# Antibody substitutions against a nucleotidyltransferase domain-containing protein

The target is a nucleotidyltransferase domain-containing protein from Candidatus Nanohalobium constans: MSELPHRKAFEQFAEQAQKELGDSLDKLFLYGSVACDQQTEQSDVDILAVVEVTDQKEKLRDIAFEIGIQYGISFSPIVKTEKEYEEMKNTVYGREVRSTGELYV

Starting antibody Fv (H: and L: mark heavy- and light-chain residues, numbered sequentially along each chain; unprefixed residues are the target's): VH: EVQLLESGPELVRLGASVKVSCKASGYTFTDYSMYWVKQSHGKSLEWIGYIMPDSGYTSYNQKFKGKATLTVDKSSSTAFMHLNSLTSEDSAVYYCARYNTYSSGGFGLAYWGQGTSVTVSS VL: DIVMTQAAPSVPVTPGESVSISCRSSKSLLFQYGKDALYWFLQRPGQSPQLLIYRASNRVSGVPDRFSGSGSGTAFTLRISKVEAEDVGVYYCMQLAEMPRTFGGGTKLDVK

Co-folded model of the target and the binder:
């Protein structure tokens, strides 16, 4: 039984995002089934990224989609500015990410 | 610089097996999937599958399940494709290829080996 | 499986002319955010495939600007303006929208 690609795909994404964005990447969460090691072949790689400025959102989405395409799996990247994150961190979604997710940055 | 060096041409008998190698250099071998592609003479390209070197996870085109087996040796940064029960339809050029995920270099299968010719004879 | 069709197996061309190569898919290649998982390659005689265009319309760094890609969904075009002798070879489209990955049948550009 081989390990599914999802966690390794996330690790590749995280490394590349940190290299390309540097200090502009404020926070990076992995959450959902992959973070809990309960992923299936059909599972998404669920990501919340917090970036300093809006123009970094498309760059992160492109990296996530291409890494997903490389392995034939889906990423679900949610990219927020720091202000947007502060507004949403205590919603149902924000609490789920903070309670079940893994923070990498 | 990223380089993929494949093993040399193979002349093999019907019913035998062959193992093609793809030695990677210029990047961290375990960070990227390795794709394998078949090109039959006068025919288009066919995707065989990919392998993740770190875990050994493989994804195959259903057409090649049972024909091709993809493996790696992490210590030598080498990917392998094993073909069994060879027939004349297996005569082709076989490529290894690595995906590029950096936007500055363009996304996609940007790095290819030189190809390994496999000729199946009776 | 997504079938990729390049209707023209060969296109004769004179240096300096412009040419268009078509590729059609049996299903939409669109992903989220309006991006198509469609890629173009050139295979020159005796060489490995070379990636030219990613996601339908983006040139890979170092590819001359006489190459351009267009289209979306199920219909795509690679245009080569002012063809040069070095452009000879077979052009393939490839989809990465779903498994298994599939290629078009190729279009040979026969210069002169």

All structures and binding outcomes here are computed predictions, and none has been checked by experiment.

## Step 1: H:Y35R

H:Y35, in CDR-H1, hydrogen-bonds to the backbone of Q70. In which direction, if any, does H:Y35R move binding?

Prediction: Sharply downward. Arginine keeps the backbone bond and lies against Q70, but neighboring H:S33 loses its hold on that residue, despite new contacts elsewhere. The long, charged side chain probably disturbs the fit around Q70.

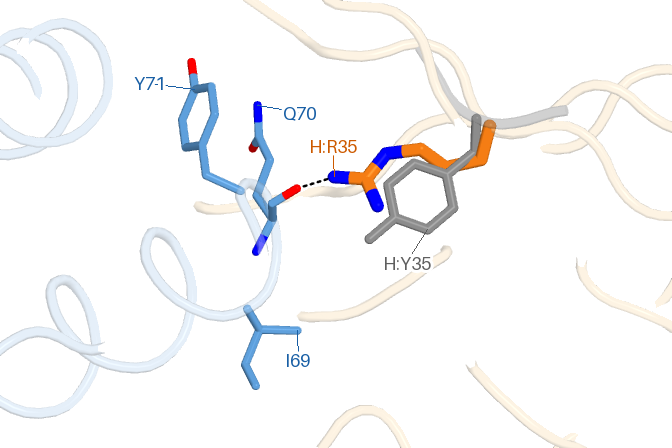
H:Y35R beside I69, Q70 and Y71, with the old side chain gray, the new one orange and target residues blue. Each close-up shows one of several predicted models, with close polar atoms joined by dashes; the text follows the consensus of the predictions, so the two can differ.

## Step 2: L:Y33R

L:Y33, in CDR-L1, rests against R61. Is there any binding penalty from L:Y33R?

Prediction: None, and no bonus either. Arginine forms a salt bridge with E58 but also sits against the like-charged R61, so attraction and repulsion may cancel. The starting sequence remains the working design.

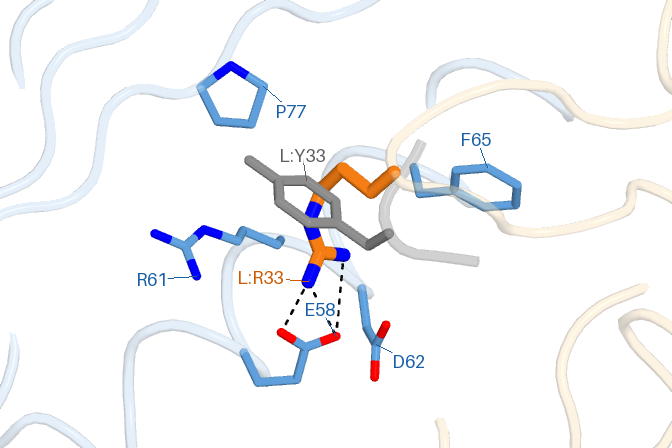
L:Y33R with E58, R61, D62, F65 and P77.

## Step 3: L:R55E

L:R55, in CDR-L2, forms salt bridges with D62 and E66. Does the L:R55E variant show enhanced affinity over the working design?

Prediction: No, comparable. Glutamate lies close to both acidic residues and touches F65 and E66. Meanwhile H:D31 gains a salt bridge with K8, and L:K35 and L:Y39 settle against D62 and E66. These gains may offset the charge reversal. Arginine stays.

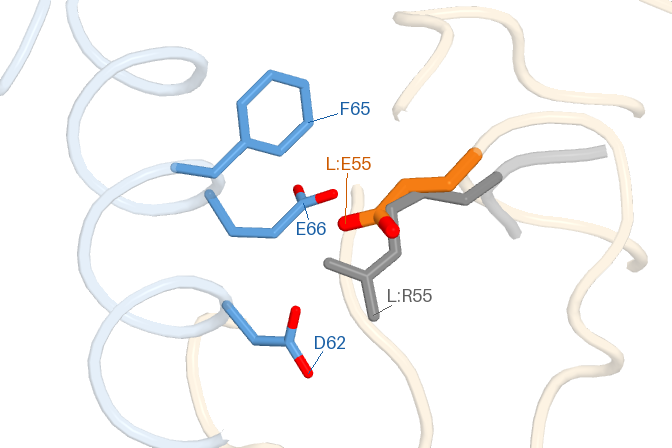
L:R55E with D62, F65 and E66.

## Step 4: H:S33K

H:S33, in CDR-H1, sits against Q70 and hydrogen-bonds to it through both backbone and side chain. Would H:S33K be preferred over the working design?

Prediction: No, the working design binds far better. The variant has no reliable modelled placement on the target. Lysine is probably too long for this close approach, and its charge would be costly to bury.

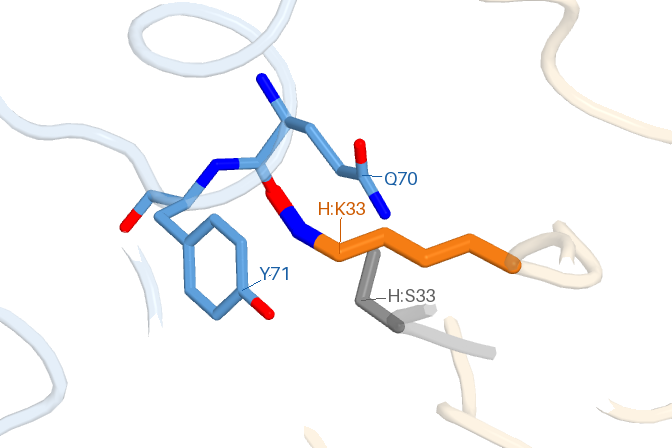
H:S33K with Q70 and Y71.

## Step 5: H:Y99L

H:Y99, in CDR-H3, hydrogen-bonds to E66 and lies across E66, I69 and Q70. Does H:Y99L make the antibody less effective at binding?

Prediction: Yes, less effective. Leucine touches only Q70, and H:T101 loses its hydrogen bonds to Q16, although other contacts appear. Leucine seems to lack both the reach to span this helix face and a polar group for E66.

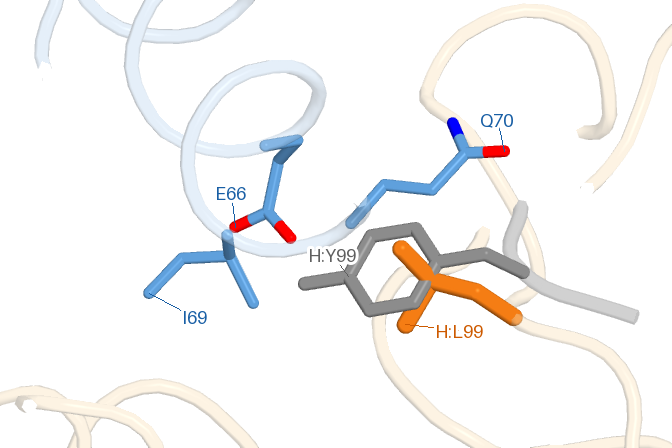
H:Y99L with E66, I69 and Q70.

## Step 6: H:Y99R

H:Y99R puts a long, positive side chain where tyrosine meets E66, I69 and Q70. Which way, if at all, does binding shift?

Prediction: It deteriorates greatly, and no convincing bound arrangement emerges. Arginine could in principle pair with E66, but a flexible, charged chain is probably a poor replacement for a flat ring against I69.

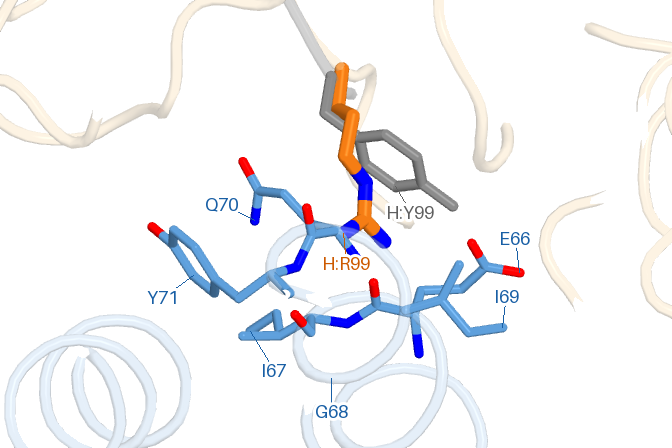
H:Y99R laid onto the working design's pose, with target residues E66 through Y71.

## Step 7: H:Y99N

H:Y99N swaps the same tyrosine, with its hydrogen bond to E66, for a small amide. Does this carry a binding penalty?

Prediction: Yes, a heavy one, and the position of the antibody becomes uncertain. Asparagine can hydrogen-bond but is much shorter. Together, the substitutions here suggest that the site needs both a broad ring and a polar tip.

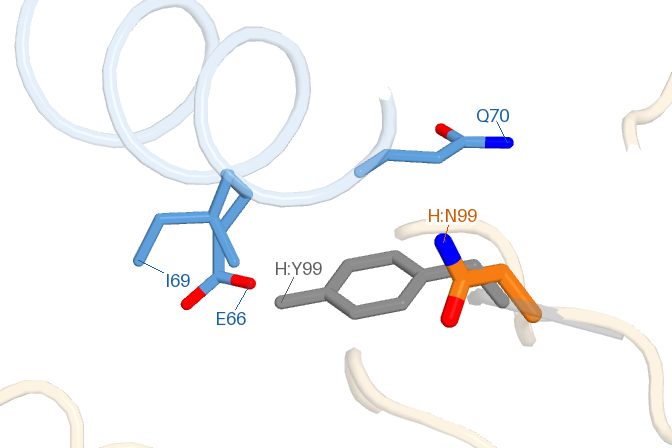
H:Y99N with E66, I69 and Q70.

## Step 8: L:Y33T

L:Y33T replaces the CDR-L1 ring that leans on R61 with a short, polar side chain. Is affinity enhanced over the working design?

Prediction: Yes, enhanced, and L:Y33T joins the working design. Threonine only grazes F65, while L:K35 comes to rest against D62. A smaller residue may let the loop seat better than tyrosine or arginine does. The contacts do not fully explain the gain, since that L:K35 contact also appears in step 3.

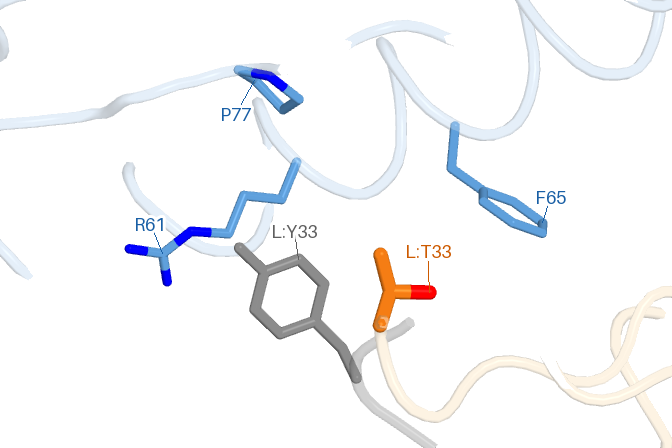
L:Y33T with R61, F65 and P77.

## Step 9: L:F31G

In the working design, L:F31 of CDR-L1 covers F65 and I69. Would L:F31G be the better choice for engaging the target?

Prediction: No, the working design binds much better. Glycine makes no lasting contact with the target. Removing the ring probably uncovers this hydrophobic patch and may loosen the loop, which a new contact between H:T101 and E66 does not make up for.

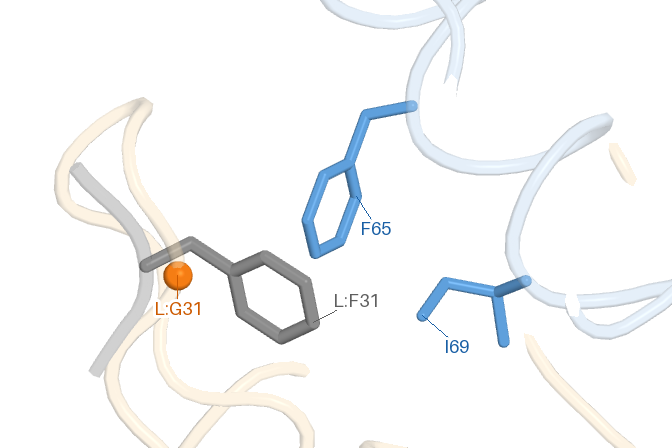
L:F31G with F65 and I69.

## Step 10: L:R101F

L:R101, in CDR-L3, hydrogen-bonds to the backbone of I69. Does L:R101F render the antibody less effective?

Prediction: Yes, far less effective. Phenylalanine cannot donate that bond and merely brushes I69. H:Y35 loses its bond to Q70, and H:Y50 shifts from Y71 to the Q70 backbone. Arginine likely anchors the interface by satisfying an exposed carbonyl near the end of the helix.

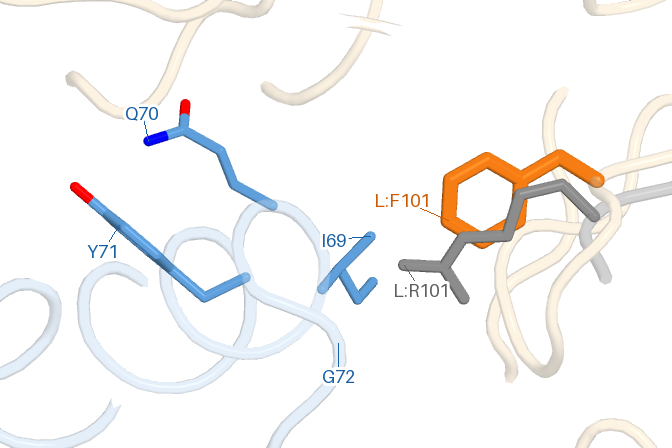
L:R101F with I69, Q70, Y71 and G72.

## Step 11: H:Y99L

H:Y99 still bonds to E66 and spans I69 and Q70, now with L:Y33T in place. What direction does binding take with H:Y99L in this background?

Prediction: Steeply downward, this time without a dependable bound pose. The light-chain change evidently does not relieve the need for tyrosine here.

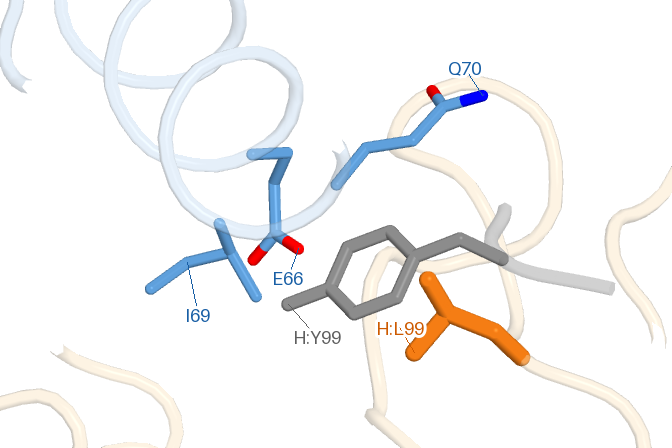
H:Y99L with E66, I69 and Q70.

## Step 12: L:L96I

L:L96, in CDR-L3, sits against I69. Is there a binding cost to L:L96I, which keeps the size but moves the branch point?

Prediction: Yes, a large one. Isoleucine still touches I69, but hydrogen bonds involving H:S33, H:Y35 and H:Y50 disappear around Q70 and Y71. Branching next to the backbone may nudge the helix out of line with the heavy chain.

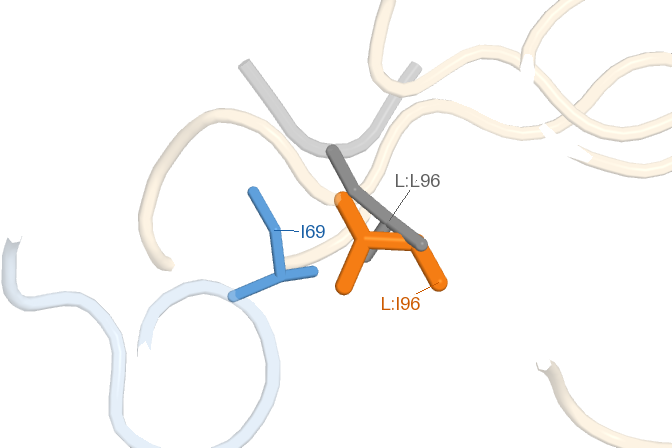
L:L96I with I69.

## Step 13: H:S33K

With L:Y33T present, H:S33 hydrogen-bonds to Q70 and touches both Q70 and Y71. Does H:S33K enhance affinity in this setting?

Prediction: No, it is greatly diminished. Once again the complex cannot be modelled with confidence, consistent with a space too tight for a long, charged residue.

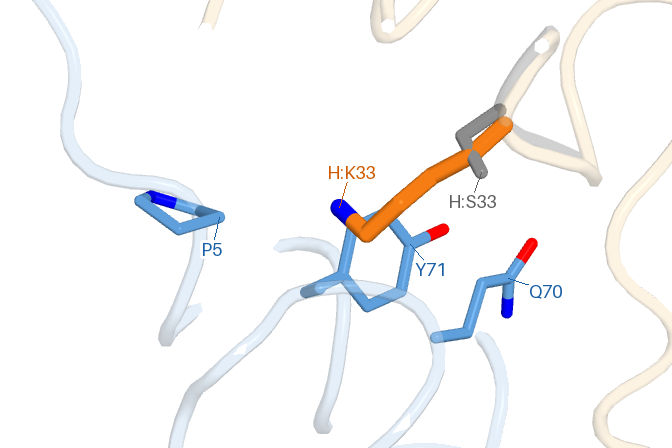
H:S33K laid onto the working design's pose, with P5, Q70 and Y71.

## Step 14: H:S33V

H:S33V replaces the same serine, and its hydroxyl bonded to Q70, with a small, branched hydrocarbon. Would this variant be preferred for engaging the target?

Prediction: Yes, it binds better, and H:S33V joins L:Y33T in the working design. Valine gives up the hydrogen bonds but stays against Q70 and Y71. A compact, nonpolar group apparently fills this space better than serine, without the crowding expected of lysine.

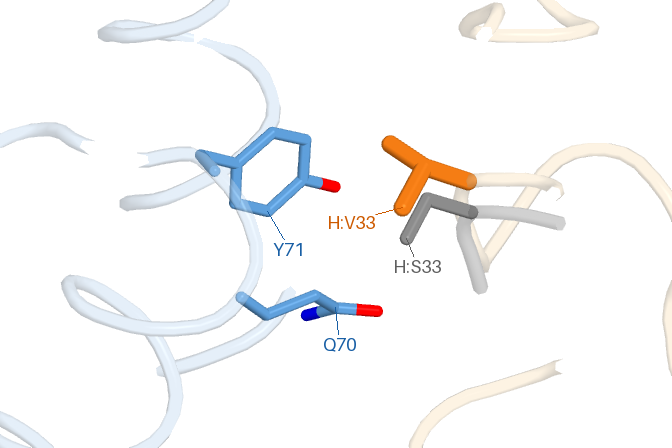
H:S33V with Q70 and Y71.

## Step 15: H:Y57L

H:Y57, in CDR-H2, lies along E3, L4 and P5 near the target's N-terminus. Does H:Y57L make binding less effective?

Prediction: No, about equally effective. Leucine keeps E3 and L4 and lets go of P5. A medium-sized hydrophobic residue seems sufficient against this loop. Tyrosine is retained.

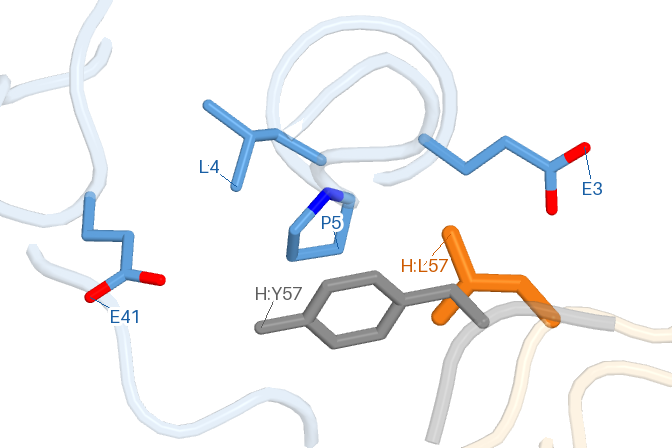
H:Y57L with E3, L4, P5 and E41.

## Step 16: H:F107L

H:F107, in CDR-H3, contacts D62, I63 and E66. Does H:F107L move binding up, down or neither?

Prediction: Down. Leucine reaches only E66. Contacts also lapse between H:Y99 and E66 and between H:Y102 and K19, as does the backbone bond from H:S103 to E20. The ring probably both covers the helix and braces the rest of CDR-H3.

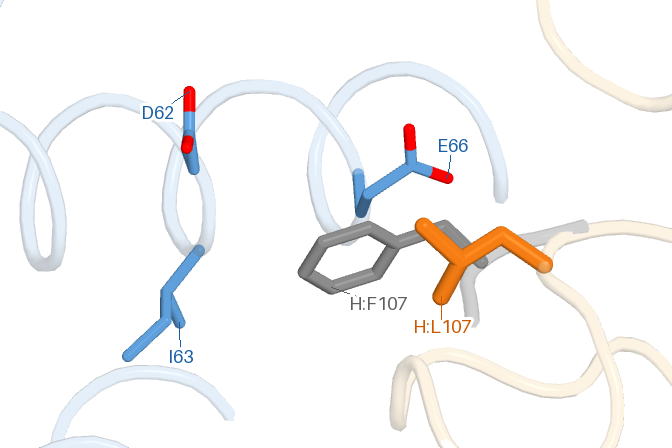
H:F107L with D62, I63 and E66.

## Step 17: H:D54E

H:D54, in CDR-H2, lies against K8 and forms a salt bridge with it. Does H:D54E bring a binding penalty?

Prediction: No penalty, but no benefit. Glutamate keeps the salt bridge, while its extra length brings it near the like-charged E11. Either acid appears able to serve K8, and aspartate stays.

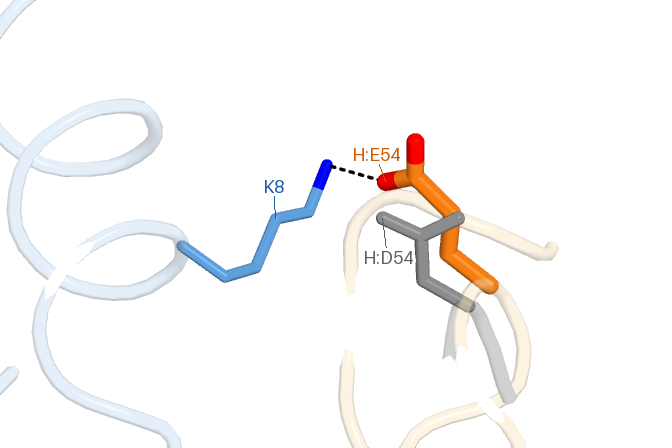
H:D54E with K8.

## Step 18: H:Y35R

H:Y35 still hydrogen-bonds to the Q70 backbone, now with H:V33 as its neighbor. Does H:Y35R show enhanced affinity over this working design?

Prediction: No, it is much diminished. Arginine again keeps the backbone bond, but H:Y50 loses its close fit with Y71, H:Y57 leaves L4, and H:T101 loses a hydrogen bond to Q16. Preserving the bond seems insufficient when the side chain unsettles its surroundings.

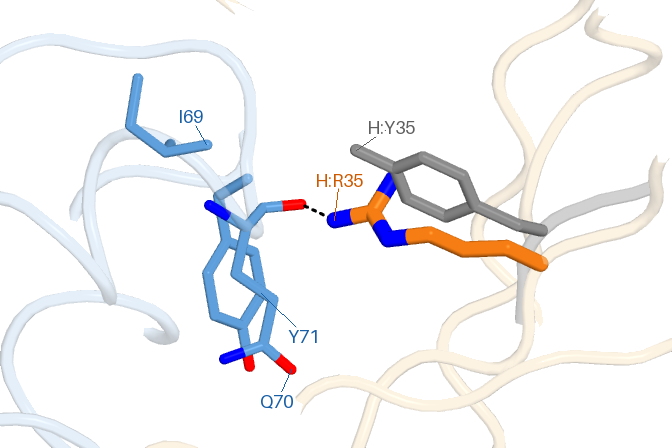
H:Y35R with I69, Q70 and Y71.

## The resulting design

The best design carries L:Y33T and H:S33V. It is predicted to bind far better than the start, with a confidently modelled interface.

Its sequence: VH: EVQLLESGPELVRLGASVKVSCKASGYTFTDYVMYWVKQSHGKSLEWIGYIMPDSGYTSYNQKFKGKATLTVDKSSSTAFMHLNSLTSEDSAVYYCARYNTYSSGGFGLAYWGQGTSVTVSS VL: DIVMTQAAPSVPVTPGESVSISCRSSKSLLFQTGKDALYWFLQRPGQSPQLLIYRASNRVSGVPDRFSGSGSGTAFTLRISKVEAEDVGVYYCMQLAEMPRTFGGGTKLDVK

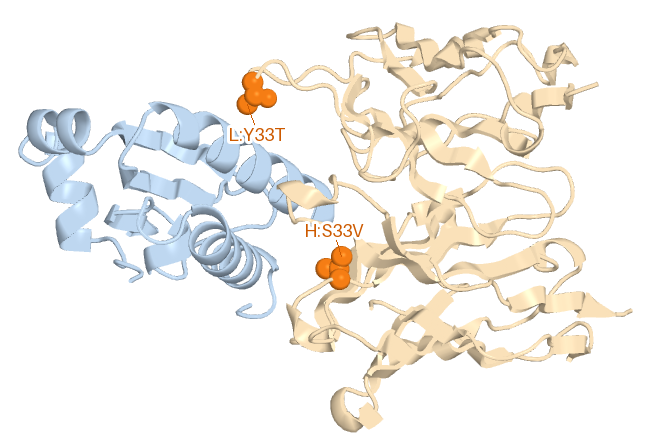
The whole complex, with the target pale blue, the antibody pale orange and the side chains that differ from the start as orange spheres.

## What does this target want from a binder?

The predictions favor a close fit along the helix face from D62 to Y71. Aromatic residues cover it: H:F107 over D62, I63 and E66, L:F31 over F65 and I69, and H:Y99 across E66, I69 and Q70, with a hydroxyl for E66. At the end of the helix, they favor L:R101, H:Y35 and H:Y50 as hydrogen-bond partners for the backbone of I69, Q70 and Y71, though H:Y50 is not itself varied. Leucine suits L:96 beside I69, and the small, nonpolar H:V33 suits Q70 and Y71.

The edges look more forgiving. Short threonine is favored at L:33, while H:57 accepts leucine, H:54 accepts either acid, and L:55 tolerates even a charge reversal.

The predictions argue against long, positive side chains at H:33, H:35 and H:99, against shrinking the central aromatic residues, and against removing the donor at L:101. Even a change of branching at L:96 is expected to be costly.